# Side-chain edits to a minibinder against the NAS-29 CUB domain

Target, the CUB domain of *Caenorhabditis elegans* zinc metalloproteinase nas-29: CGGYLNAEETTRRFDITIRQSTTTRSKTCVYHIKAPEGKRIIIDILKIDSKCIEGCWQDGLELKMKKDFRPVGYRFCCPESSRRKVISEGNMVPFMVFSKEHDFSVSFEYSFVST

Starting binder, 87 residues: GGVYNVKSEKELFEELYELVKSKFREAGLAYPGVDEYFEEFAKHMAKGFVNLFKERKLSYEDKEALEKFFDEVEEILEENIEMQNLI

The predicted pose of the binder on its target:
């Protein structure tokens, strides 16, 4: 799992399911969404199926939406997150999907736009 | 007295919260002026583990549970470094 995804002007979809019945250890998948220089990335979270644990320390989605990637990103792991649209500051969004002990799934759409 | 919980729930929360902040600052992933999302993350992480202590009726000085918290924070820190370095 993991890799690079190219954002386009048209909407693209990302889906992942992590199933703990096929692994004995926590799983973390790291991706980078890329857009052309000068563009920003819109992410629209469609659905999250998770444990919804305070702090998202067992499972979730983390998106680094700022240009500065050093601070922890936005973390999502509850059903309320499924109606969130977020827009990046730059043309790159590092993100990870992780699950320690439970099944986790997320679906989101992404595209790029001009400011 | 030897059988009472020396540490209050509030004191446990503050200890865990400060641990998260300290670890991320040491690694260069948090600094003065970092946005409020980091502060919220640190609070929620600490709260999540306070809830774990309470749900499992653990002593707030239980060494194994505190070590688990440390390990989880270190893992998140390492993952955040990896996300930053794959550019």
């Amino acid at each position: 799992c993991g890799g690079y995804l190219n954002a386009e002007e048209t909407t693209r979809r990302f889906d992942i399911t992590i199933r703990q019945s096929t692994t004995t250890r926590s799983k973390t998948c790291v991706y980078h969404i890329k857009a052309p220089e000068g563009k920003r990335i819109i992410i629209d979270i469609l659905k999250i199926d998770s444990k919804c644990i305070e702090g998202c320390w067992q499972d979730g989605l983390e998106l680094k939406m700022k240009k500065d990637f050093r601070p922890v990103g936005y973390r999502f792991c509850c059903p309320e997150s499924s109606r969130r649209k977020v827009i990046s500051e730059g043309n790159m969004v590092p993100f990870m999907v992780f699950s320690k002990e439970h099944d986790f799934s997320v679906s989101f759409e992404y595209s790029f736009v001009s400011t | 007295g030897g059988v009472y919980n020396v540490k209050s729930e509030k004191e446990l929360f503050e200890e865990l919260y400060e641990l998260v902040k300290s670890k991320f600052r040491e690694a260069g992933l948090a600094y003065p002026g970092v946005d409020e999302y980091f502060e919220e993350f640190a609070k929620h992480m600490a709260k999540g583990f306070v809830n774990l202590f309470k749900e499992r009726k653990l002593s707030y000085e239980d060494k194994e549970a505190l070590e688990k918290f440390f390990d989880e924070v270190e893992e998140i820190l390492e993952e955040n470094i990896e996300m930053q370095n794959l550019i």

The site combined a strand surface (target Thr28, Val30, Glu62, Lys64, Arg75 and Met96) with loops carrying target Glu54, Trp57 and the stretch from Lys66 to Gly73. The binder approached it with a loop around positions 29 to 35, helix 2 and helix 3. All structures and outcomes were computed rather than measured, so every effect on binding is a prediction.

Each trial modified the best design so far, called the incumbent, and was compared with it. Target residues are labelled as such, and all others belong to the binder.

## Trial 1

Predicted affinity following Tyr31Glu + Gln84Asn turned out lower, and the starting design remained the incumbent. In the loop, Tyr31 had hydrogen-bonded to target Asp68 and rested against target Arg70 and Pro71, whereas Glu31 made only a salt bridge to target Arg70. On helix 3, the shorter Asn84 lost target Arg70 but hydrogen-bonded to target Lys64. Asn80 and Met83 both lost target Glu62, so the new polar contacts apparently did not repay the losses.

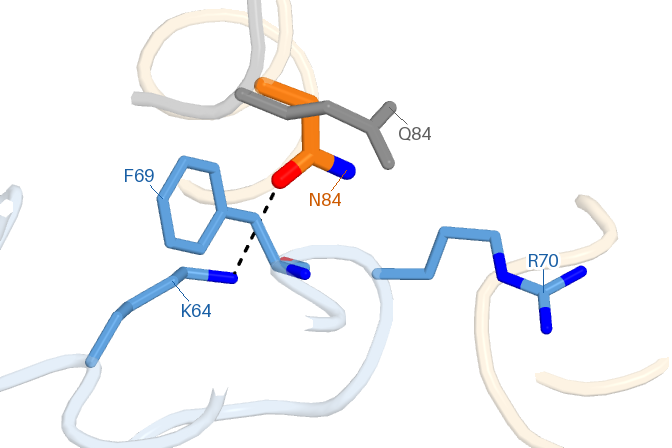
Gln84Asn near target Lys64, Phe69 and Arg70, with the old side chain gray, the new one orange and target residues blue. Throughout, dashed lines are the polar contacts of just the one model drawn; a bond that most other predictions lack is treated as absent in the text.

## Trial 2

For the binder carrying Asp35Gln + Lys47Tyr, modelled association was strongly disfavored relative to the incumbent. Neutral Gln35 gave up the loop's salt bridge to target Lys66 and found no steady partner. On helix 2, Tyr47 only grazed target Glu54, against which the lysine had lain. Each edit removed a charge complementary to its target neighbor, which may explain the decline.

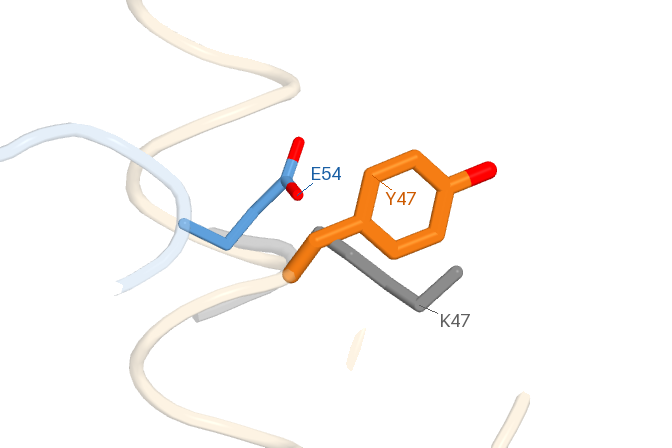
Lys47Tyr beside target Glu54.

## Trial 3

With Glu79Tyr + Leu86Thr, the modelled complex seemed far more loosely bound. On helix 3, Tyr79 spread across target Val30, Glu62, Lys64 and Met96 but lacked the glutamate's hydrogen bond to target Thr28. Thr86 lost the leucine's packing against target Val30 and His32 and a backbone hydrogen bond to target Tyr4. Broad aromatic contact evidently did not compensate.

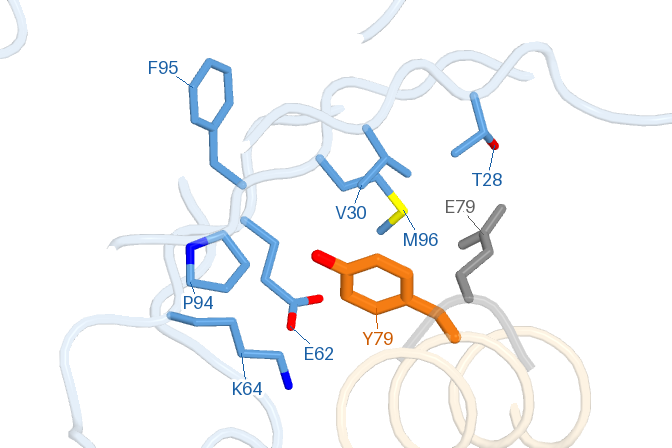
Glu79Tyr among target Thr28, Val30, Glu62, Lys64 and Met96.

## Trial 4

Per the model, Tyr31His + Glu79Arg probably lowered affinity. His31 kept the hydrogen bond to target Asp68 but lost target Arg70. Arg79 still lay against target Thr28 and Met96, without the former hydrogen bond. Lys68 and Met83 lost some packing while new hydrogen bonds appeared elsewhere, so the contacts offered no clear explanation.

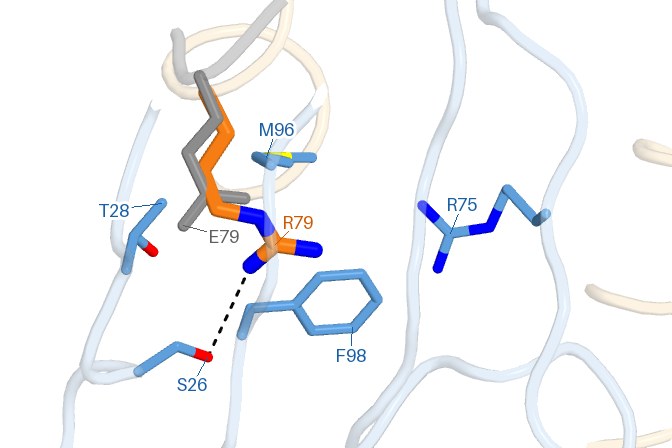
Glu79Arg near target Ser26, Thr28 and Met96.

## Trial 5

Predicted affinity following His44Gln + Asn80Gln turned out much higher, and this variant became the incumbent. On helix 2, Gln44 gave up the histidine's hydrogen bond to target Glu54. On helix 3, Asn80 had hydrogen-bonded to target Glu62 and Lys64. Gln80, one methylene longer, instead bonded to target Arg75 and the backbone of target Trp57, and also packed against that tryptophan.

The binder shifted, letting Leu29 pair backbone to backbone with target Val72, Phe24 reach the same valine and Tyr37 hydrogen-bond to the backbone of target Gly73. The longer amide plausibly supported this seating, although neither edit was tested alone.

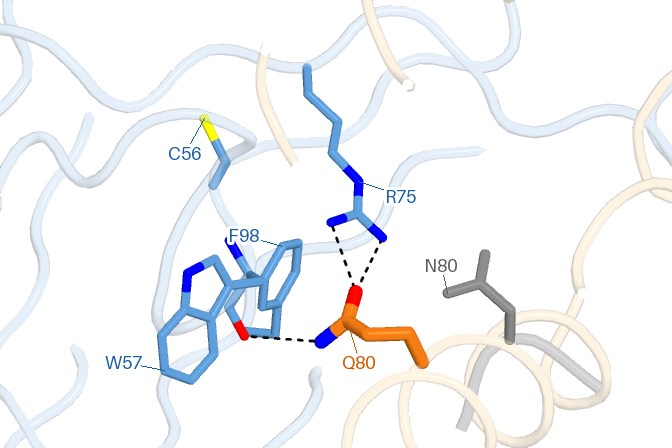
Asn80Gln with target Trp57, Arg75 and Phe98, the old binder overlaid on the new pose.

## Trial 6

For the binder carrying Gly28Arg + Leu86Lys, computed association was strongly disfavored. Loop residue 28 only brushed target Arg70, before and after. Leu86 had covered target Thr28 and Val30, a patch presumably ill suited to a charge, and Lys86 left it. The binder moved again, losing its recently gained hydrogen bonds to the backbone of target Val72 and Gly73.

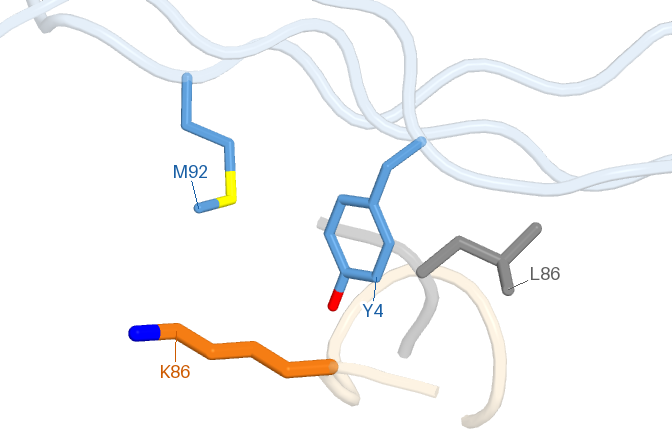
Leu86Lys with target Tyr4 and Met92, the old binder overlaid on the new pose.

## Trial 7

With Gly48Val + Leu52Tyr, the complex was predicted to be far more loosely bound. In the incumbent's helix 2, Gly48 lay just within reach of target Glu54 and Trp57, and Leu52 leaned on that tryptophan. The variant could not be placed reliably, so its contacts were unknown. Crowding by the larger side chains was one possible cause.

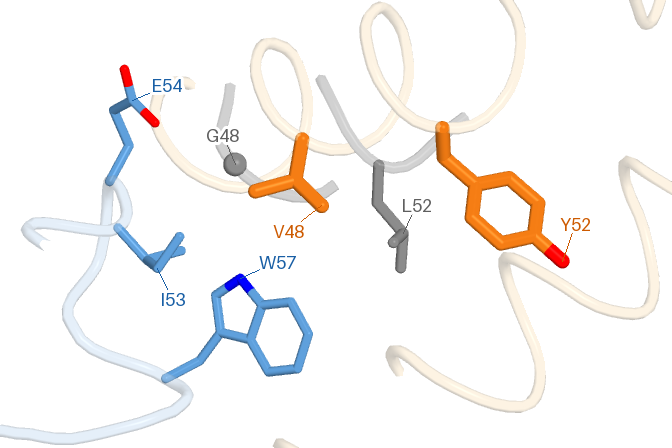
Gly48Val + Leu52Tyr with target Ile53, Glu54 and Trp57, the variant overlaid on the earlier pose.

## Trial 8

Per the model, Tyr31Gln + Leu52Met probably did little to alter affinity, and the edits were not kept. Gln31 retained the tyrosine's contact with target Pro71 but lost target Asp68, while Met52 took over the leucine's place against target Trp57. Both positions appeared to tolerate some variation.

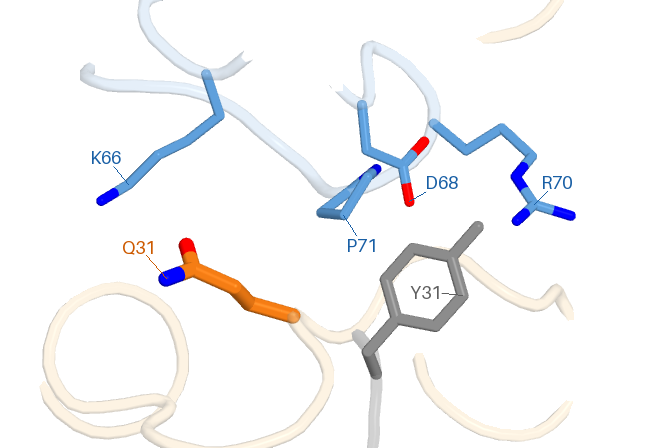
Tyr31Gln near target Lys66, Asp68, Arg70 and Pro71.

## Trial 9

Computed affinity following Gly48Leu + Glu79Lys turned out much lower. The binder adopted a different pose, with Leu48 against target Trp57 and Val72, where glycine had made little contact. Reversing the charge at position 79 replaced a salt bridge to target Lys100 with packing against target Thr28 and Met96. As in trial 7, bulk at position 48 may have been incompatible with the incumbent's seating.

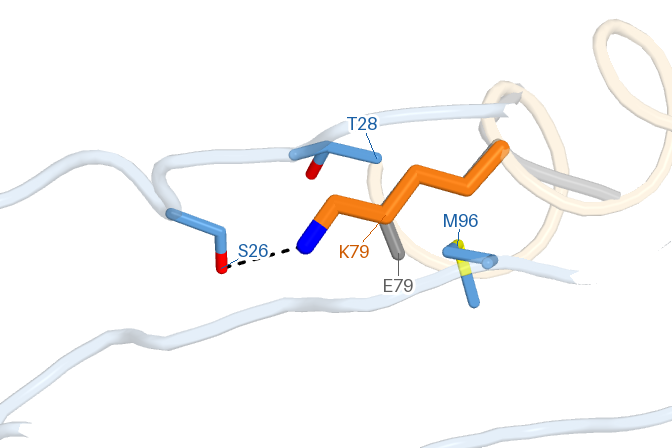
Glu79Lys with target Ser26, Thr28 and Met96, the old binder overlaid on the new pose.

## Trial 10

For the binder carrying Leu29Ser + Tyr37Ser, predicted association was strongly disfavored. Leu29 had lain against target Arg70 and paired with the backbone of target Val72. Tyr37, on helix 2, had packed against target Gly73 and Tyr74 and hydrogen-bonded to target Gly73 and Arg75. Both serines merely skimmed target Arg70. Even the backbone pairing vanished, suggesting that the larger side chains had held it in position.

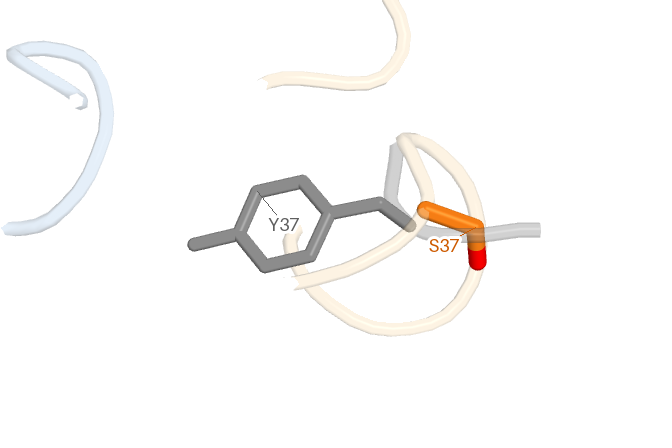
Tyr37Ser, the old binder overlaid on the new pose, with no target residue close enough to draw.

## Trial 11

With Phe49Leu + Met83Tyr, the modelled complex seemed more loosely bound. On helix 2, Leu49 failed to maintain the phenylalanine's contact with target Trp57. Tyr83 kept target Met96 and Phe98 but lost target Thr28, and Leu86 came off target Val30. Shorter reach at position 49, a rigid ring at position 83, or both could have been responsible.

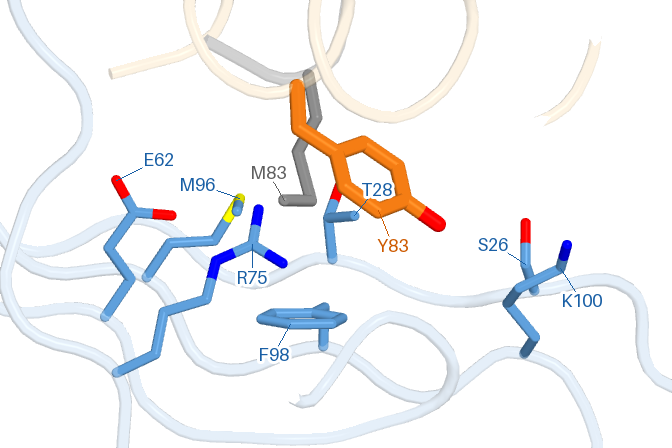
Met83Tyr near target Thr28, Met96 and Phe98.

## Trial 12

Per the model, Phe49Leu + Gln80Trp probably lowered affinity by a large margin. Leu49 again lost target Trp57. Trp80 lay against target Arg75 and Phe98 but made neither of the glutamine's hydrogen bonds. Since trial 11 shared Phe49Leu, the steeper fall suggested that Trp80 was less well tolerated than Tyr83.

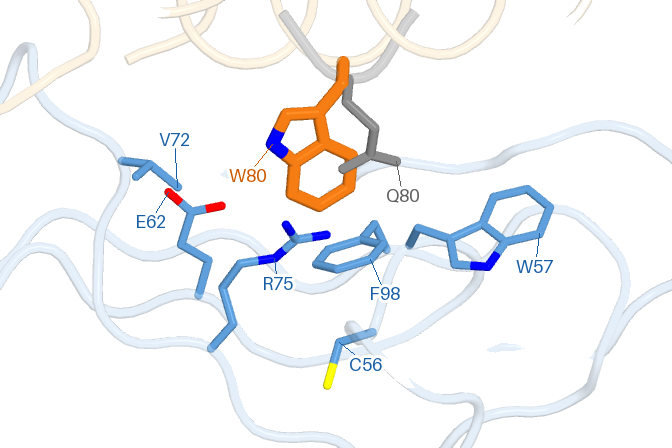
Gln80Trp among target Trp57, Arg75 and Phe98.

## Trial 13

Predicted affinity following Glu79Leu + Gln80Tyr was essentially unchanged, and the incumbent stayed. Leu79 lost the salt bridge to target Lys100 and had no steady contact. Tyr80 lost target Trp57 but hydrogen-bonded to target Glu62 and Arg75 and packed against target Arg75 and Phe98. Position 80 could thus accept a ring, perhaps because the hydroxyl preserved polar contacts, and the salt bridge seemed dispensable in this combination.

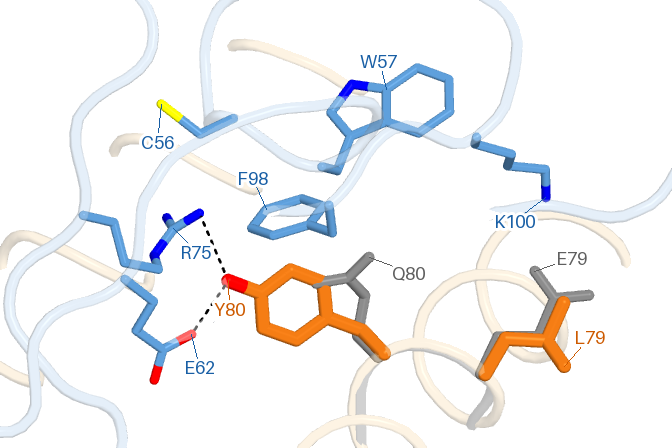
Glu79Leu + Gln80Tyr with target Glu62, Arg75, Phe98 and Lys100.

## Trial 14

For the binder carrying Lys47His + Ile87Phe, modelled association was on par with the incumbent, which was retained. His47 lay against target Glu54, as lysine had. At the binder's C terminus, Phe87 kept target Pro94 and Met96 and added target Glu62, Lys64 and Phe95. Met83 meanwhile lost target Thr28 and Leu86 lost target Val30, possibly cancelling any benefit.

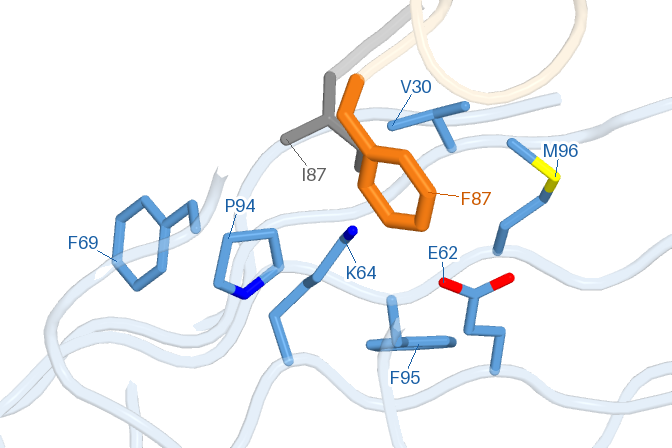
Ile87Phe near target Glu62, Lys64, Pro94, Phe95 and Met96.

## Trial 15

With Phe41Ala + Ile87Met, the computed complex seemed more loosely bound. Truncating Phe41 on helix 2 removed its packing against target Val72 and Arg75. Met87 reached further across the strands than isoleucine, with the same losses at Met83 and Leu86 as in trial 14. That resemblance pointed to the missing Phe41 ring as the likelier cause, without isolating it.

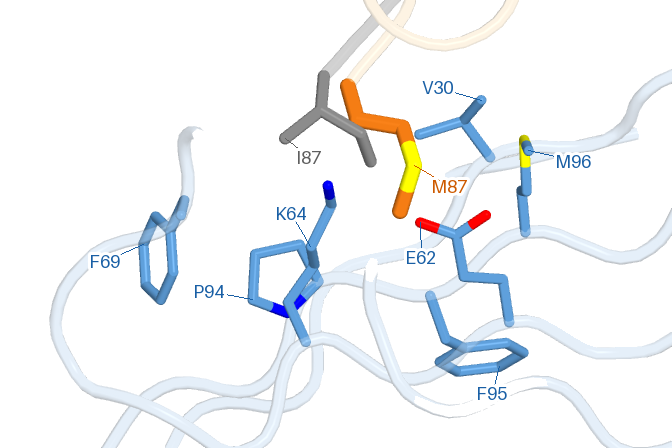
Ile87Met near target Val30, Lys64, Pro94, Phe95 and Met96.

## Trial 16

Per the model, Gln80Arg + Met83Ile probably reduced affinity. Arg80 exchanged the glutamine's hydrogen bonds for glancing contacts, including with target Arg75 and Lys100, whose like charges may have repelled it. The shorter, branched Ile83 held target Met96 but no longer reached target Thr28 or Phe98.

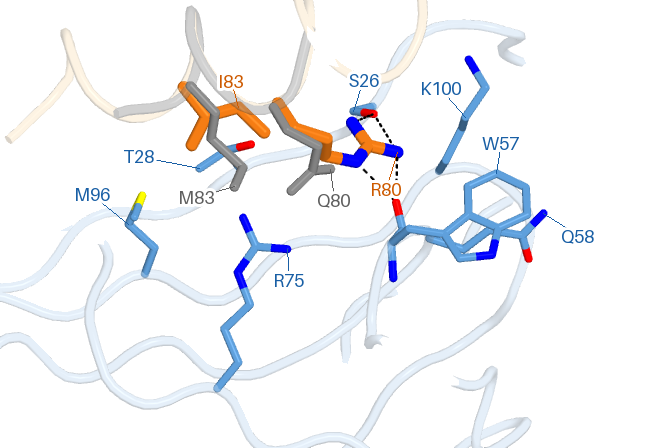
Gln80Arg + Met83Ile with target Thr28, Trp57, Arg75, Met96 and Lys100.

## Trial 17

Predicted affinity following Tyr31Glu + Leu52His turned out higher, and both edits were carried into a new incumbent. Glu31 left target Asp68, kept target Pro71 and formed a salt bridge with target Lys66. His52 lay against target Trp57 as leucine had, although Gln80 stopped packing there.

In trial 1, Glu31 had paired with target Arg70 in a design that fared worse. Its value may have depended on the pose adopted in trial 5, but the accompanying edits also differed, so the gain could not be assigned to it alone.

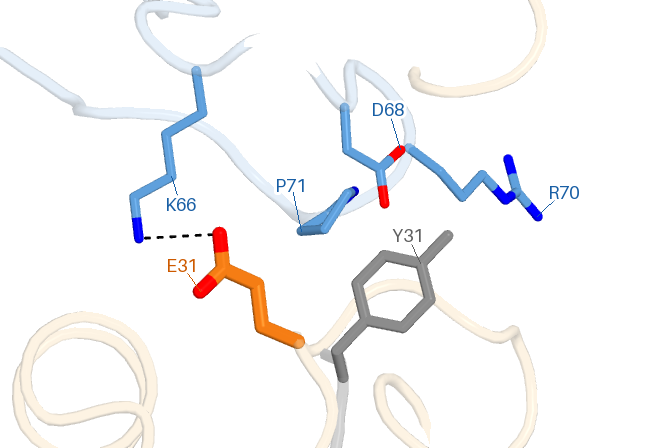
Tyr31Glu near target Lys66, Asp68, Arg70 and Pro71.

## Trial 18

For the binder carrying Phe41Tyr + Phe49Ile, computed association was disfavored relative to the incumbent. Tyr41 preserved the ring's contacts with target Val72 and Arg75, though Phe24 lost that valine. Ile49 scarcely reached target Trp57. Together with the leucine variants, this suggested that position 49 needed an aromatic ring's reach to engage the indole.

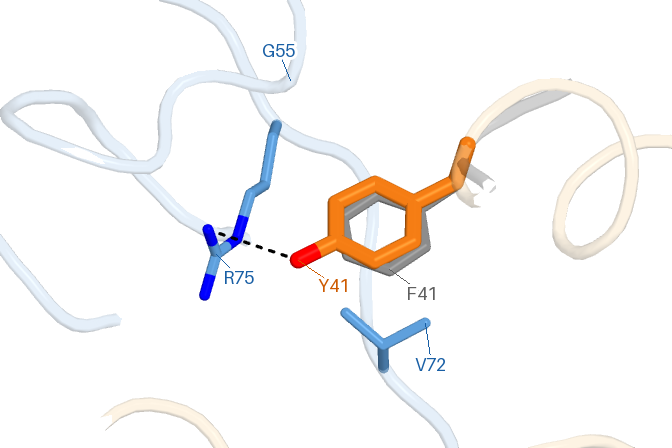
Phe41Tyr beside target Gly55, Val72 and Arg75.

## Trial 19

With Gln44Arg + Met45Ile, the modelled complex seemed about as tightly bound, and the incumbent stood. On helix 2, Arg44 turned a marginal contact into a salt bridge with target Glu54, while Asn51 lost its hydrogen bond to that residue. Ile45 kept target Gly55 but lost the methionine's contact with target Trp57. The gains and losses may have balanced.

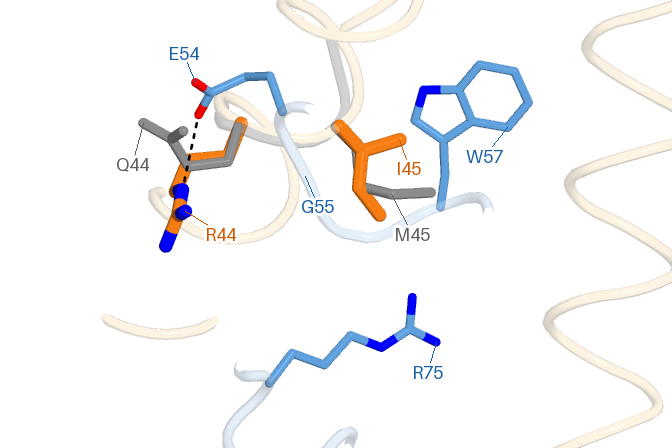
Gln44Arg + Met45Ile with target Glu54, Gly55, Trp57 and Arg75.

## Final design and target preferences

The best design came from trial 17. It carried Tyr31Glu + His44Gln + Leu52His + Asn80Gln, had a confidently modelled interface and was predicted to bind far better than the starting binder.

Final sequence: GGVYNVKSEKELFEELYELVKSKFREAGLAEPGVDEYFEEFAKQMAKGFVNHFKERKLSYEDKEALEKFFDEVEEILEEQIEMQNLI

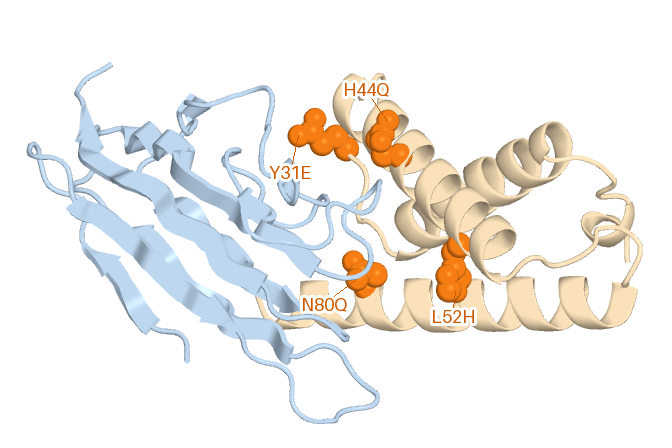
The final complex, with the target pale blue, the binder pale orange and side chains that differ from the start as orange spheres.

Because edits came in pairs, preferences at single positions remained inferences. Along target Arg70 to Arg75, the predictions favored large hydrophobic or aromatic side chains (Phe24, Leu29, Tyr37 and Phe41), together with hydrogen bonds to the target backbone. Nearby, acidic Glu31 complemented target Lys66. Around target Trp57, they favored an aromatic ring at position 49 and glycine at 48, with histidine, leucine or methionine at 52.

On helix 3, the predictions favored a neutral side chain at position 80 able to hydrogen-bond to target Arg75, namely glutamine or possibly tyrosine. Flexible Met83 and nonpolar Leu86 suited the strand surface. The changes to avoid were bulk at position 48, truncation at 29, 37 or 41, aliphatic residues at 49, tryptophan at 80, and positive charge at 79, 80 or 86.